# Designing a minibinder against a Micromonosporaceae ribonuclease P protein

The target was the ribonuclease P protein component from Micromonosporaceae.

Target sequence: MLAAGQRLRRREDFAATIRNGRRAGRGALVVHYMQSVEARTEPAPRAGFVVSKAVGNAVVRNVVKRRLRHLVRPRLADLPAGSVLVVRALPDAASQRYDILESDLDQALAAVQRPRNRGGRR

Starting binder sequence: EELTEDDLNEEEGSFFTLLIFAHEVGDRELVMRQLKDEISKESLRKIARVAANELEDDEEMAIFILELLAALIAEIEAQQ

Co-folded model of the target and the binder:
């Protein structure tokens, strides 16, 4: 799973990343990504997960969260210092194959790290 | 009609995630504290349509989000 220093914990940090970060939706996942502008004090990359009741019951949500943490952990290490990532699971994530979720995550991460083009899609 | 999350632009989509998160943690003030005069009433109404369509099976979350969107629209109108 994610180490304690890799987990986004504060509600305000989730809200800031969601509100101010880049957004990309791919398949069953929506990714929000923000990079801190304070280079001197940038912490190691952190991630948080939004898996609402629309995804399923508590058992289903815990399975989805666990799968997403496992997928994100190795990818988090490849992000620049100061990176903050929030991954939201859509309802379809509950029935999706692990390798499809992996592909969705990789595509969404690539999209949020790409320079923004004028008039481009999100 | 059948608006979905895919019909939202980047700002609208991010706000929709924020609303879902606020419901998950039980803290509507997260939305009010993050609100700037950046999102239009038209966008908030569009988000409300998406929420009504996509959260049909979760009445509690849908009500939370729709009531919060109505409160935000009212707040914007009070400041005009």
């Amino acid at each position: 799973m994610l180490a304690a220093g890799q987990r986004l914990r504060r509600r305000e940090d989730f809200a800031a990343t969601i509100r101010n970060g880049r957004r990309a939706g791919r398949g069953a996942l929506v990714v929000h990504y923000m990079q801190s502008v304070e280079a001197r004090t940038e912490p190691a990359p952190r991630a948080g997960f939004v898996v609402s009741k629309a995804v399923g019951n508590a058992v289903v949500r815990n399975v989805v969260k666990r799968r997403l943490r496992h997928l994100v952990r190795p990818r988090l290490a490849d992000l620049p210092a100061g990176s903050v990532l929030v991954v939201r699971a859509l309802p379809d994530a509950a029935s999706q194959r692990y390798d499809i979720l992996e592909s969705d995550l990789d595509q969404a991460l690539a999209a949020v790290q790409r320079p923004r083009n004028r008039g481009g899609r999100r | 009609e059948e608006l979905t999350e895919d019909d939202l632009n980047e700002e609208e989509g991010s706000f929709f995630t924020l609303l879902i998160f606020a419901h998950e943690v039980g803290d509507r003030e997260l939305v009010m504290r993050q609100l700037k005069d950046e999102i239009s009433k038209e966008s908030l109404r569009k988000i409300a349509r998406v929420a009504a369509n996509e959260l049909e099976d979760d009445e509690e979350m849908a009500i939370f989000i729709l009531e919060l969107l109505a409160a935000l629209i009212a707040e914007i109108e009070a400041q005009q």

All structures and effects described here came from computational prediction of the interface, not from measurement.

## Around target R19, R23 and R88

Trial 1 made the binder substitutions E5A, Q34N and L35Y. E5, in a loop, had formed salt bridges with target R23 and R88. Q34, in helix 2, had rested against target A15 and R19, its backbone hydrogen bonding to that arginine, which loop residue L35 only grazed. The modelled interface deteriorated sharply, and the binder could not be placed reliably. Removing a charge and shortening Q34 may both have mattered.

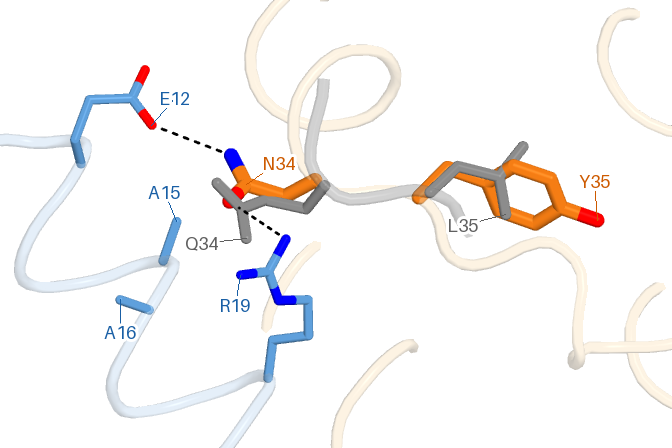
Q34N and L35Y are shown with old side chains in gray, new ones in orange, and target E12, A15, A16 and R19 in blue. Only one of the repeated predictions is pictured each time, with dashes for its possible hydrogen bonds; the text goes by what most predictions agree on, which may be fewer bonds.

Trial 2 combined G13S, R33N and Q34F. G13, in helix 1, had brushed target R23, while in helix 2, R33 had paired with target E12 and Q34 had lain against target A15 and R19. The variant was expected to be a much weaker binder. No dependable pose emerged, possibly because asparagine cannot form the salt bridge and phenylalanine crowded the target helix.

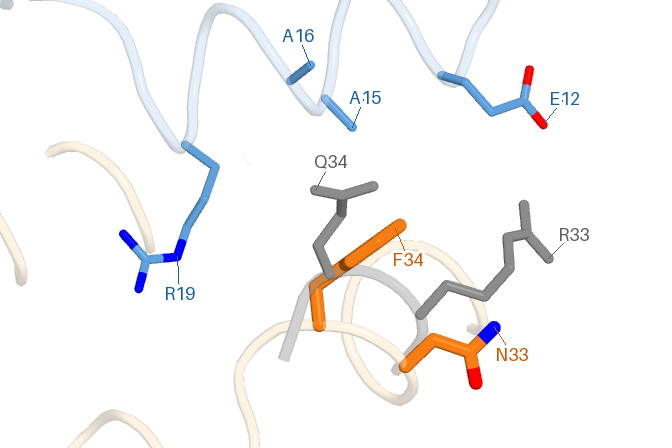
Q34F and R33N are shown with target E12, A15, A16 and R19.

Trial 3 introduced L18F, L30Q and D58Y. L18, in helix 1, had contacted target A15 and R19, L30 in helix 2 had met target R11, and loop residue D58 had skimmed target K53 and A54. The modelled interface deteriorated greatly. F18 kept the same partners and Y58 gained contacts with target A54 and P91, but Q30 had no lasting contact, R33 lost target E12, and Q34 lost target A15. A polar residue at position 30 may have loosened helix 2.

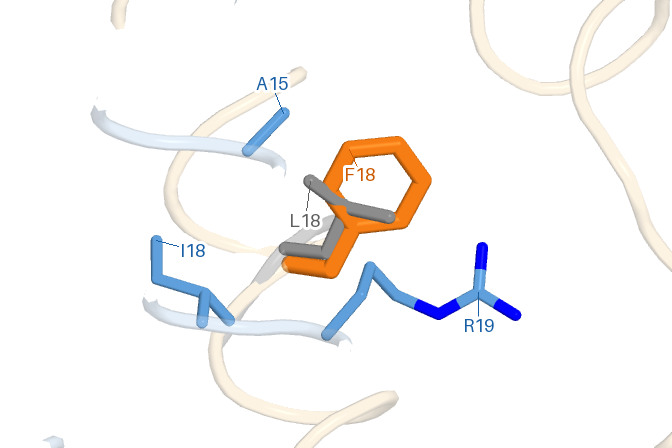
L18F is shown with target A15, I18 and R19.

Trial 4 made L30I and Q34L in helix 2, where L30 had leaned on target R11 and Q34 on target A15 and R19. A far weaker binder was expected. The complex was too uncertain to reveal contacts, so neither the branched isoleucine nor the loss of the glutamine amide could be singled out.

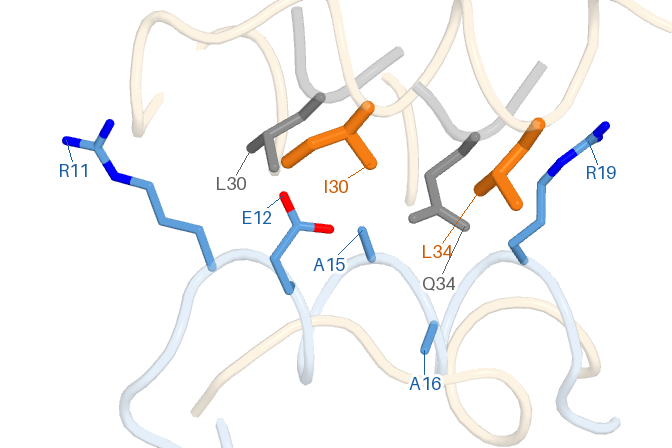
Q34L and L30I are overlaid on the earlier design's pose, with target R11, E12, A15, A16 and R19.

Trial 5 changed loop residues through E5Y, L8K and E38D. E5 had paired with target R23 and R88, E38 had paired with target R19, and L8 had lacked a steady partner. Here the modelled interface deteriorated severely, leaving no trustworthy pose. Tyrosine lacks glutamate's charge and aspartate has less reach, so the pairing with the arginines plausibly suffered.

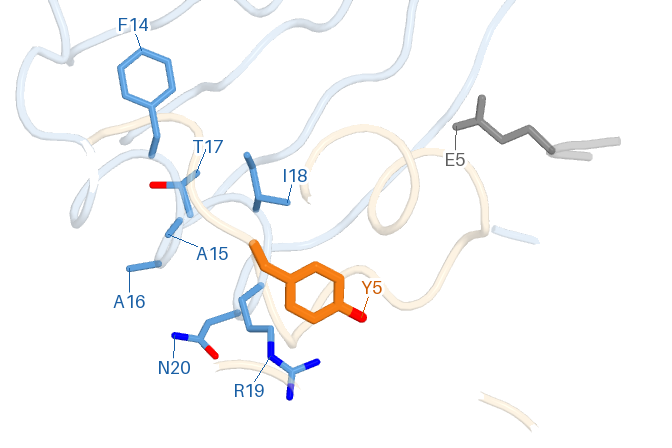
E5Y is overlaid on the earlier design's pose, with target residues F14 through N20.

Trial 6 paired F15D with K36Y. F15, in helix 1, had lain against target R19, which loop residue K36 touched only lightly. This design was expected to be a much weaker binder and could not be positioned with confidence. Although aspartate can pair with arginine, it may have been a poor exchange for a ring that covered the side chain.

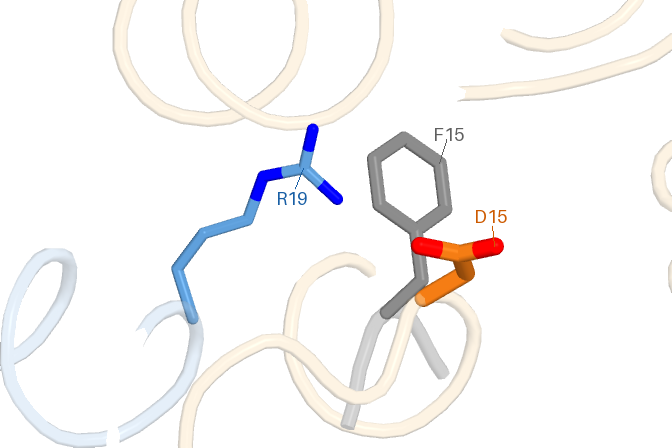
F15D is overlaid on the earlier design's pose, with target R19.

## Helix 1 over target F14, I18 and H32

Trial 7 made S14N, L55I and M61F. S14, in helix 1, had hydrogen bonded to the backbone of target I18. L55 in helix 3 had grazed target A54, and M61 in helix 4 had skimmed target S52 through A54. The modelled interface deteriorated. N14 contacted target I18, R19 and R23 and hydrogen bonded to target H32 and the R19 and G21 backbone, while I55 and F61 had no stable partners. These contacts did not explain the decline.

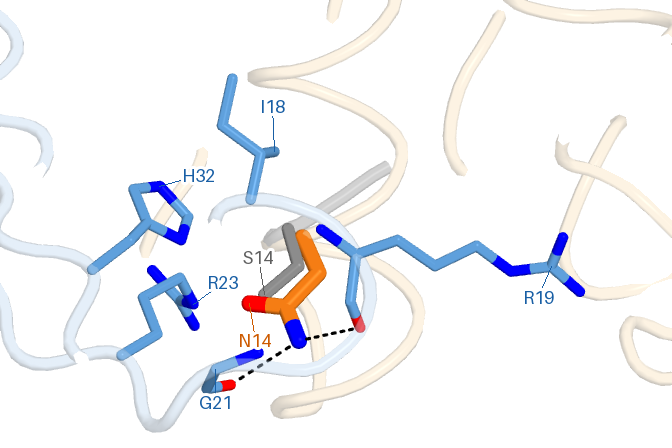
S14N is shown with target I18, R19, G21, R23 and H32.

Trial 8 combined T17D, E24L and L68I. In helix 1, T17 had sat against target I18, H32 and R88, hydrogen bonding to the histidine and arginine, and E24 had brushed target V50, V51 and K65. L68, in helix 4, had made no lasting contact. The modelled interface improved, and this design became the running best. D17 formed salt bridges with target R23 and R88 and kept the bond to target H32, while L24 and F21 settled on target V50. Charge pairing and nonpolar packing probably outweighed the contacts that F15, V25 and Q34 lost, though no substitution was tested alone.

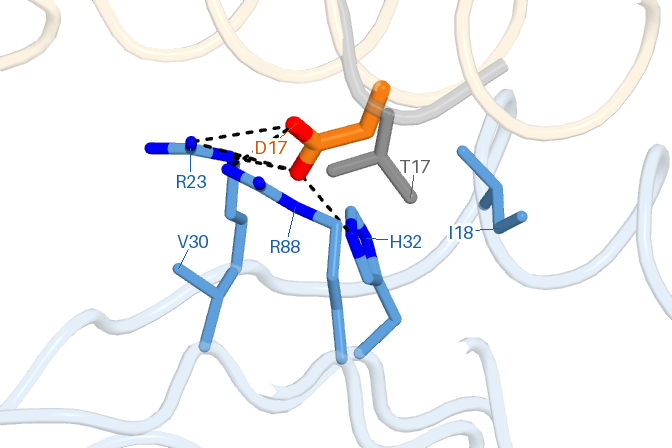
T17D is shown with target I18, R23, V30, H32 and R88.

Trial 9 introduced S14Q, F21W and L30I. S14 had bonded to the target I18 backbone, F21 in helix 1 had nestled among target R11, F14, I18 and V50, and L30 had met target R11, E12 and A15. The variant was expected to be a stronger binder and became the running best. Q14 lay along target I18, R19 and R23, hydrogen bonding to target R19 and the G21 backbone. W21 added target A15 and a bond to the target R11 backbone, and I30 kept leucine's partners. Glutamine's longer reach may have helped, but its share was not isolated.

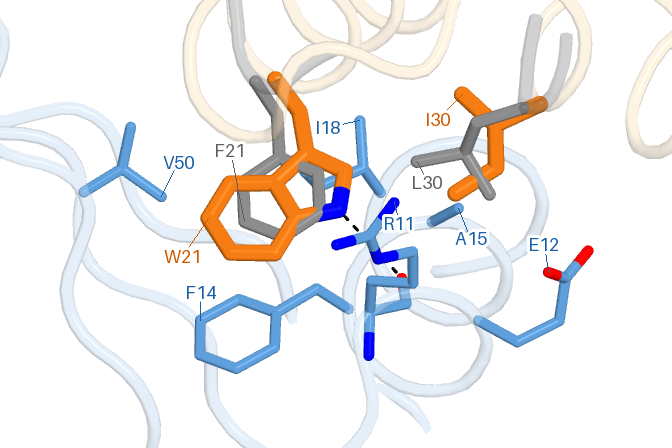
F21W and L30I are shown with target R11, E12, F14, A15, I18 and V50.

Trial 10 made W21F and D58H. W21 had covered target R11, F14, A15, I18 and V50 and bonded to the R11 backbone, while D58 had rested on target A54. The modelled interface improved, and both substitutions entered the running best. F21 gave up the hydrogen bond and target A15, H58 stayed on target A54, L24 shifted from target S52 to V50, and M61 engaged target K53. Tryptophan's extra contacts therefore seemed dispensable, although the gain could have come from either substitution.

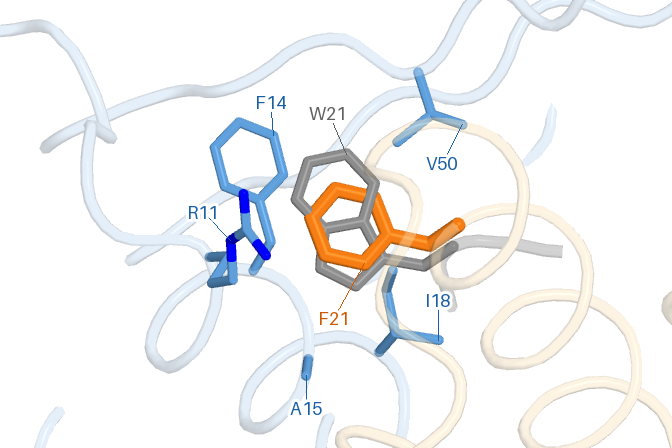
W21F is shown with target R11, F14, A15, I18 and V50.

## The binder's N-terminal loop

Trial 11 tested E5N, V25I and H58T. E5 had formed salt bridges with target R23 and R88, V25 in helix 1 had contacted target R11, and H58 had met target A54. The result was expected to be a far weaker binder than the running best. N5 managed only a hydrogen bond to target R23, whereas I25 kept its partner and T58 touched target K53 and A54. Elsewhere, E10 lost target R116 and F21 lost target V50. The missing charge at position 5 was a likely contributor.

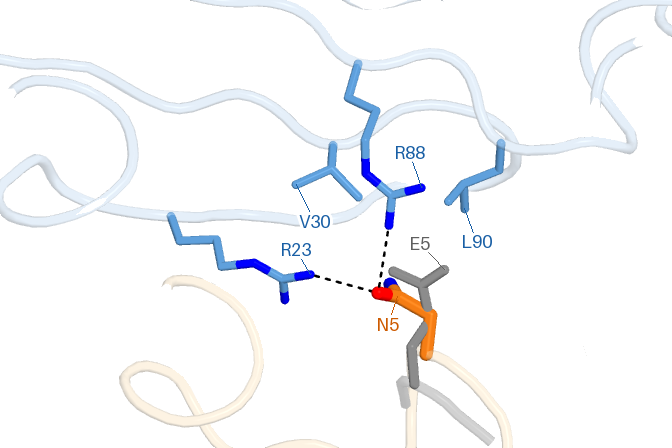
E5N is shown with target R23, V30, R88 and L90.

Trial 12 made E5T, E11G and F16T. E5 had paired with target R23 and R88, and in helix 1, E11 had paired with target R19 and F16 had grazed target R88. The modelled interface deteriorated steeply, with no reliable placement of the binder. Less negative charge probably suited this arginine-rich surface poorly, and glycine may also have destabilized the helix.

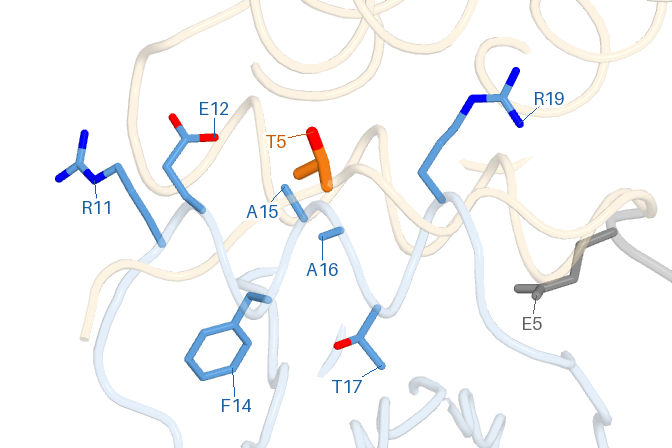
E5T is overlaid on the earlier design's pose, with target residues including R11, E12, A15 and R19.

## Along helix 1, from target V50 to R116

Trial 13 combined I20K, F21I and I30W. I20, in helix 1, had leaned on target R88, F21 on target R11, F14, I18 and V50, and I30 on target R11, E12 and A15. A much weaker binder was expected, and its pose was unresolved. Possible causes included lysine repelling target R88, the loss of the ring at position 21, and crowding by tryptophan.

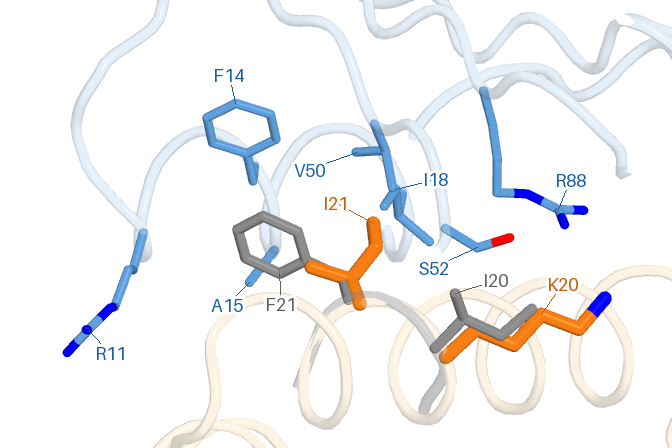
F21I and I20K are shown with target residues including R11, F14, I18, V50 and R88.

Trial 14 introduced F21L, Q34D and L55M. F21 had spanned target R11, F14, I18 and V50. Q34 had contacted target A15, A16 and R19, with hydrogen bonds to target E12 and R19, and L55 had skimmed target A54. The modelled interface deteriorated greatly. L21 touched target F14, A15 and I18 but missed R11 and V50. D34 scarcely reached target R19, M55 had no steady partner, and E11 lost its salt bridge. Leucine was perhaps too small for the patch, and target E12 may have repelled the aspartate.

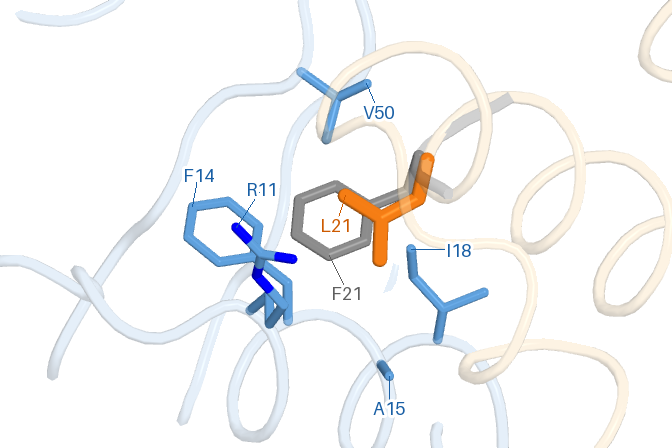
F21L is shown with target R11, F14, A15, I18 and V50.

Trial 15 made E10K, Q14A and M61T. E10, in helix 1, had paired with target R116 and bonded to the target R23 backbone. Q14 had lain along target I18, R19 and R23 and bonded to the G21 backbone, and M61 had met target K53. This variant was expected to be a far weaker binder. Each new side chain made only glancing contact, and G13 lost its backbone bond to target R23. Charge reversal and shorter side chains probably loosened this end of helix 1.

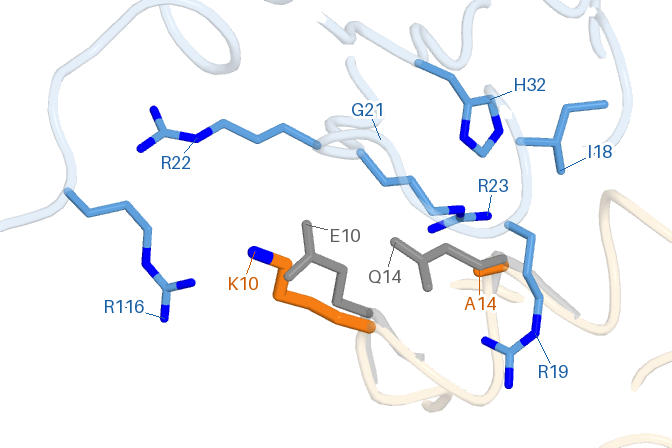
Q14A and E10K are shown with target residues including I18, R19, G21, R23 and R116.

Trial 16 placed F16P, L18S and F21Y in helix 1. F16 had brushed target R88, L18 had covered target A15, and F21 had sat among target R11, F14, I18 and V50. The modelled interface deteriorated severely, and no convincing complex emerged. Proline may have disrupted the helix, while serine and tyrosine could have brought hydroxyl groups into largely nonpolar contacts.

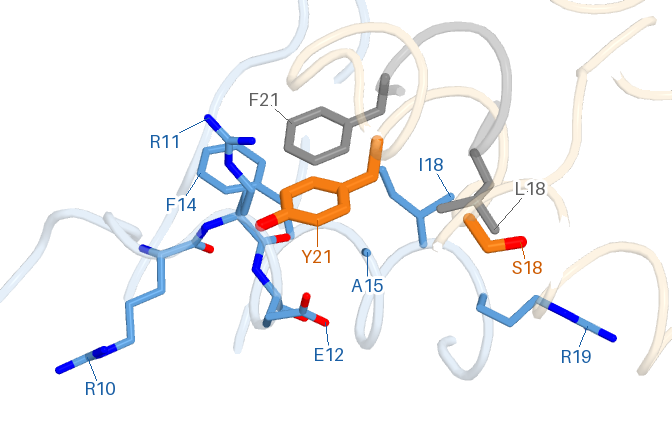
F21Y and L18S are overlaid on the earlier design's pose, with target residues including R11, F14, A15 and I18.

## The whole interface

The best design overall came from trial 10 and was expected to be a much stronger binder than the start. It carried S14Q, T17D, E24L, L30I, D58H and L68I, with position 21 restored to phenylalanine.

Final binder sequence: EELTEDDLNEEEGQFFDLLIFAHLVGDREIVMRQLKDEISKESLRKIARVAANELEDHEEMAIFILEILAALIAEIEAQQ

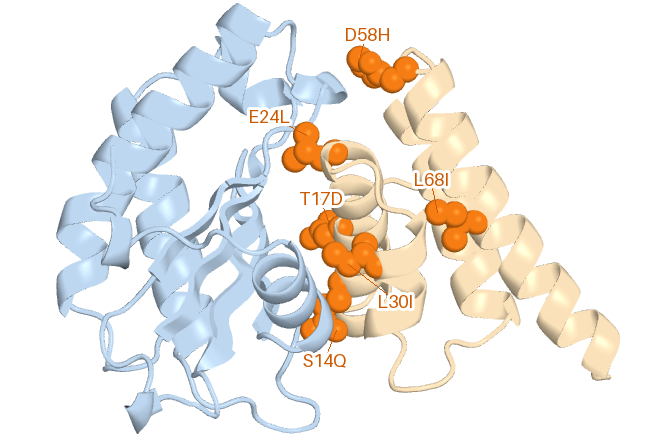
The final complex is shown with the target in pale blue, the binder in pale orange, and side chains that differ from the start as orange spheres.

The predictions favored a binder that met the target's arginines with acidic side chains: E5 and D17 for target R23 and R88, E10 for target R116, E11 for target R19, and D27 for target R11. They also favored a nonpolar face on helix 1, with F21 spanning target R11, F14, I18 and V50, supported by L18, I20, L24 and V25. Long, neutral polar side chains suited positions 14 and 34, where glutamine both packed and hydrogen bonded. On helix 2, an aliphatic residue at position 30 covered the target helix, and R33 paired with target E12.

The predictions disfavored designs that removed or reversed these charges, replaced Q34, put a smaller aliphatic residue at position 21, made position 30 polar or very bulky, or added proline or glycine to helix 1. Every trial changed several residues, so these preferences remained inferences, best supported where the pattern recurred, as at binder E5 and Q34.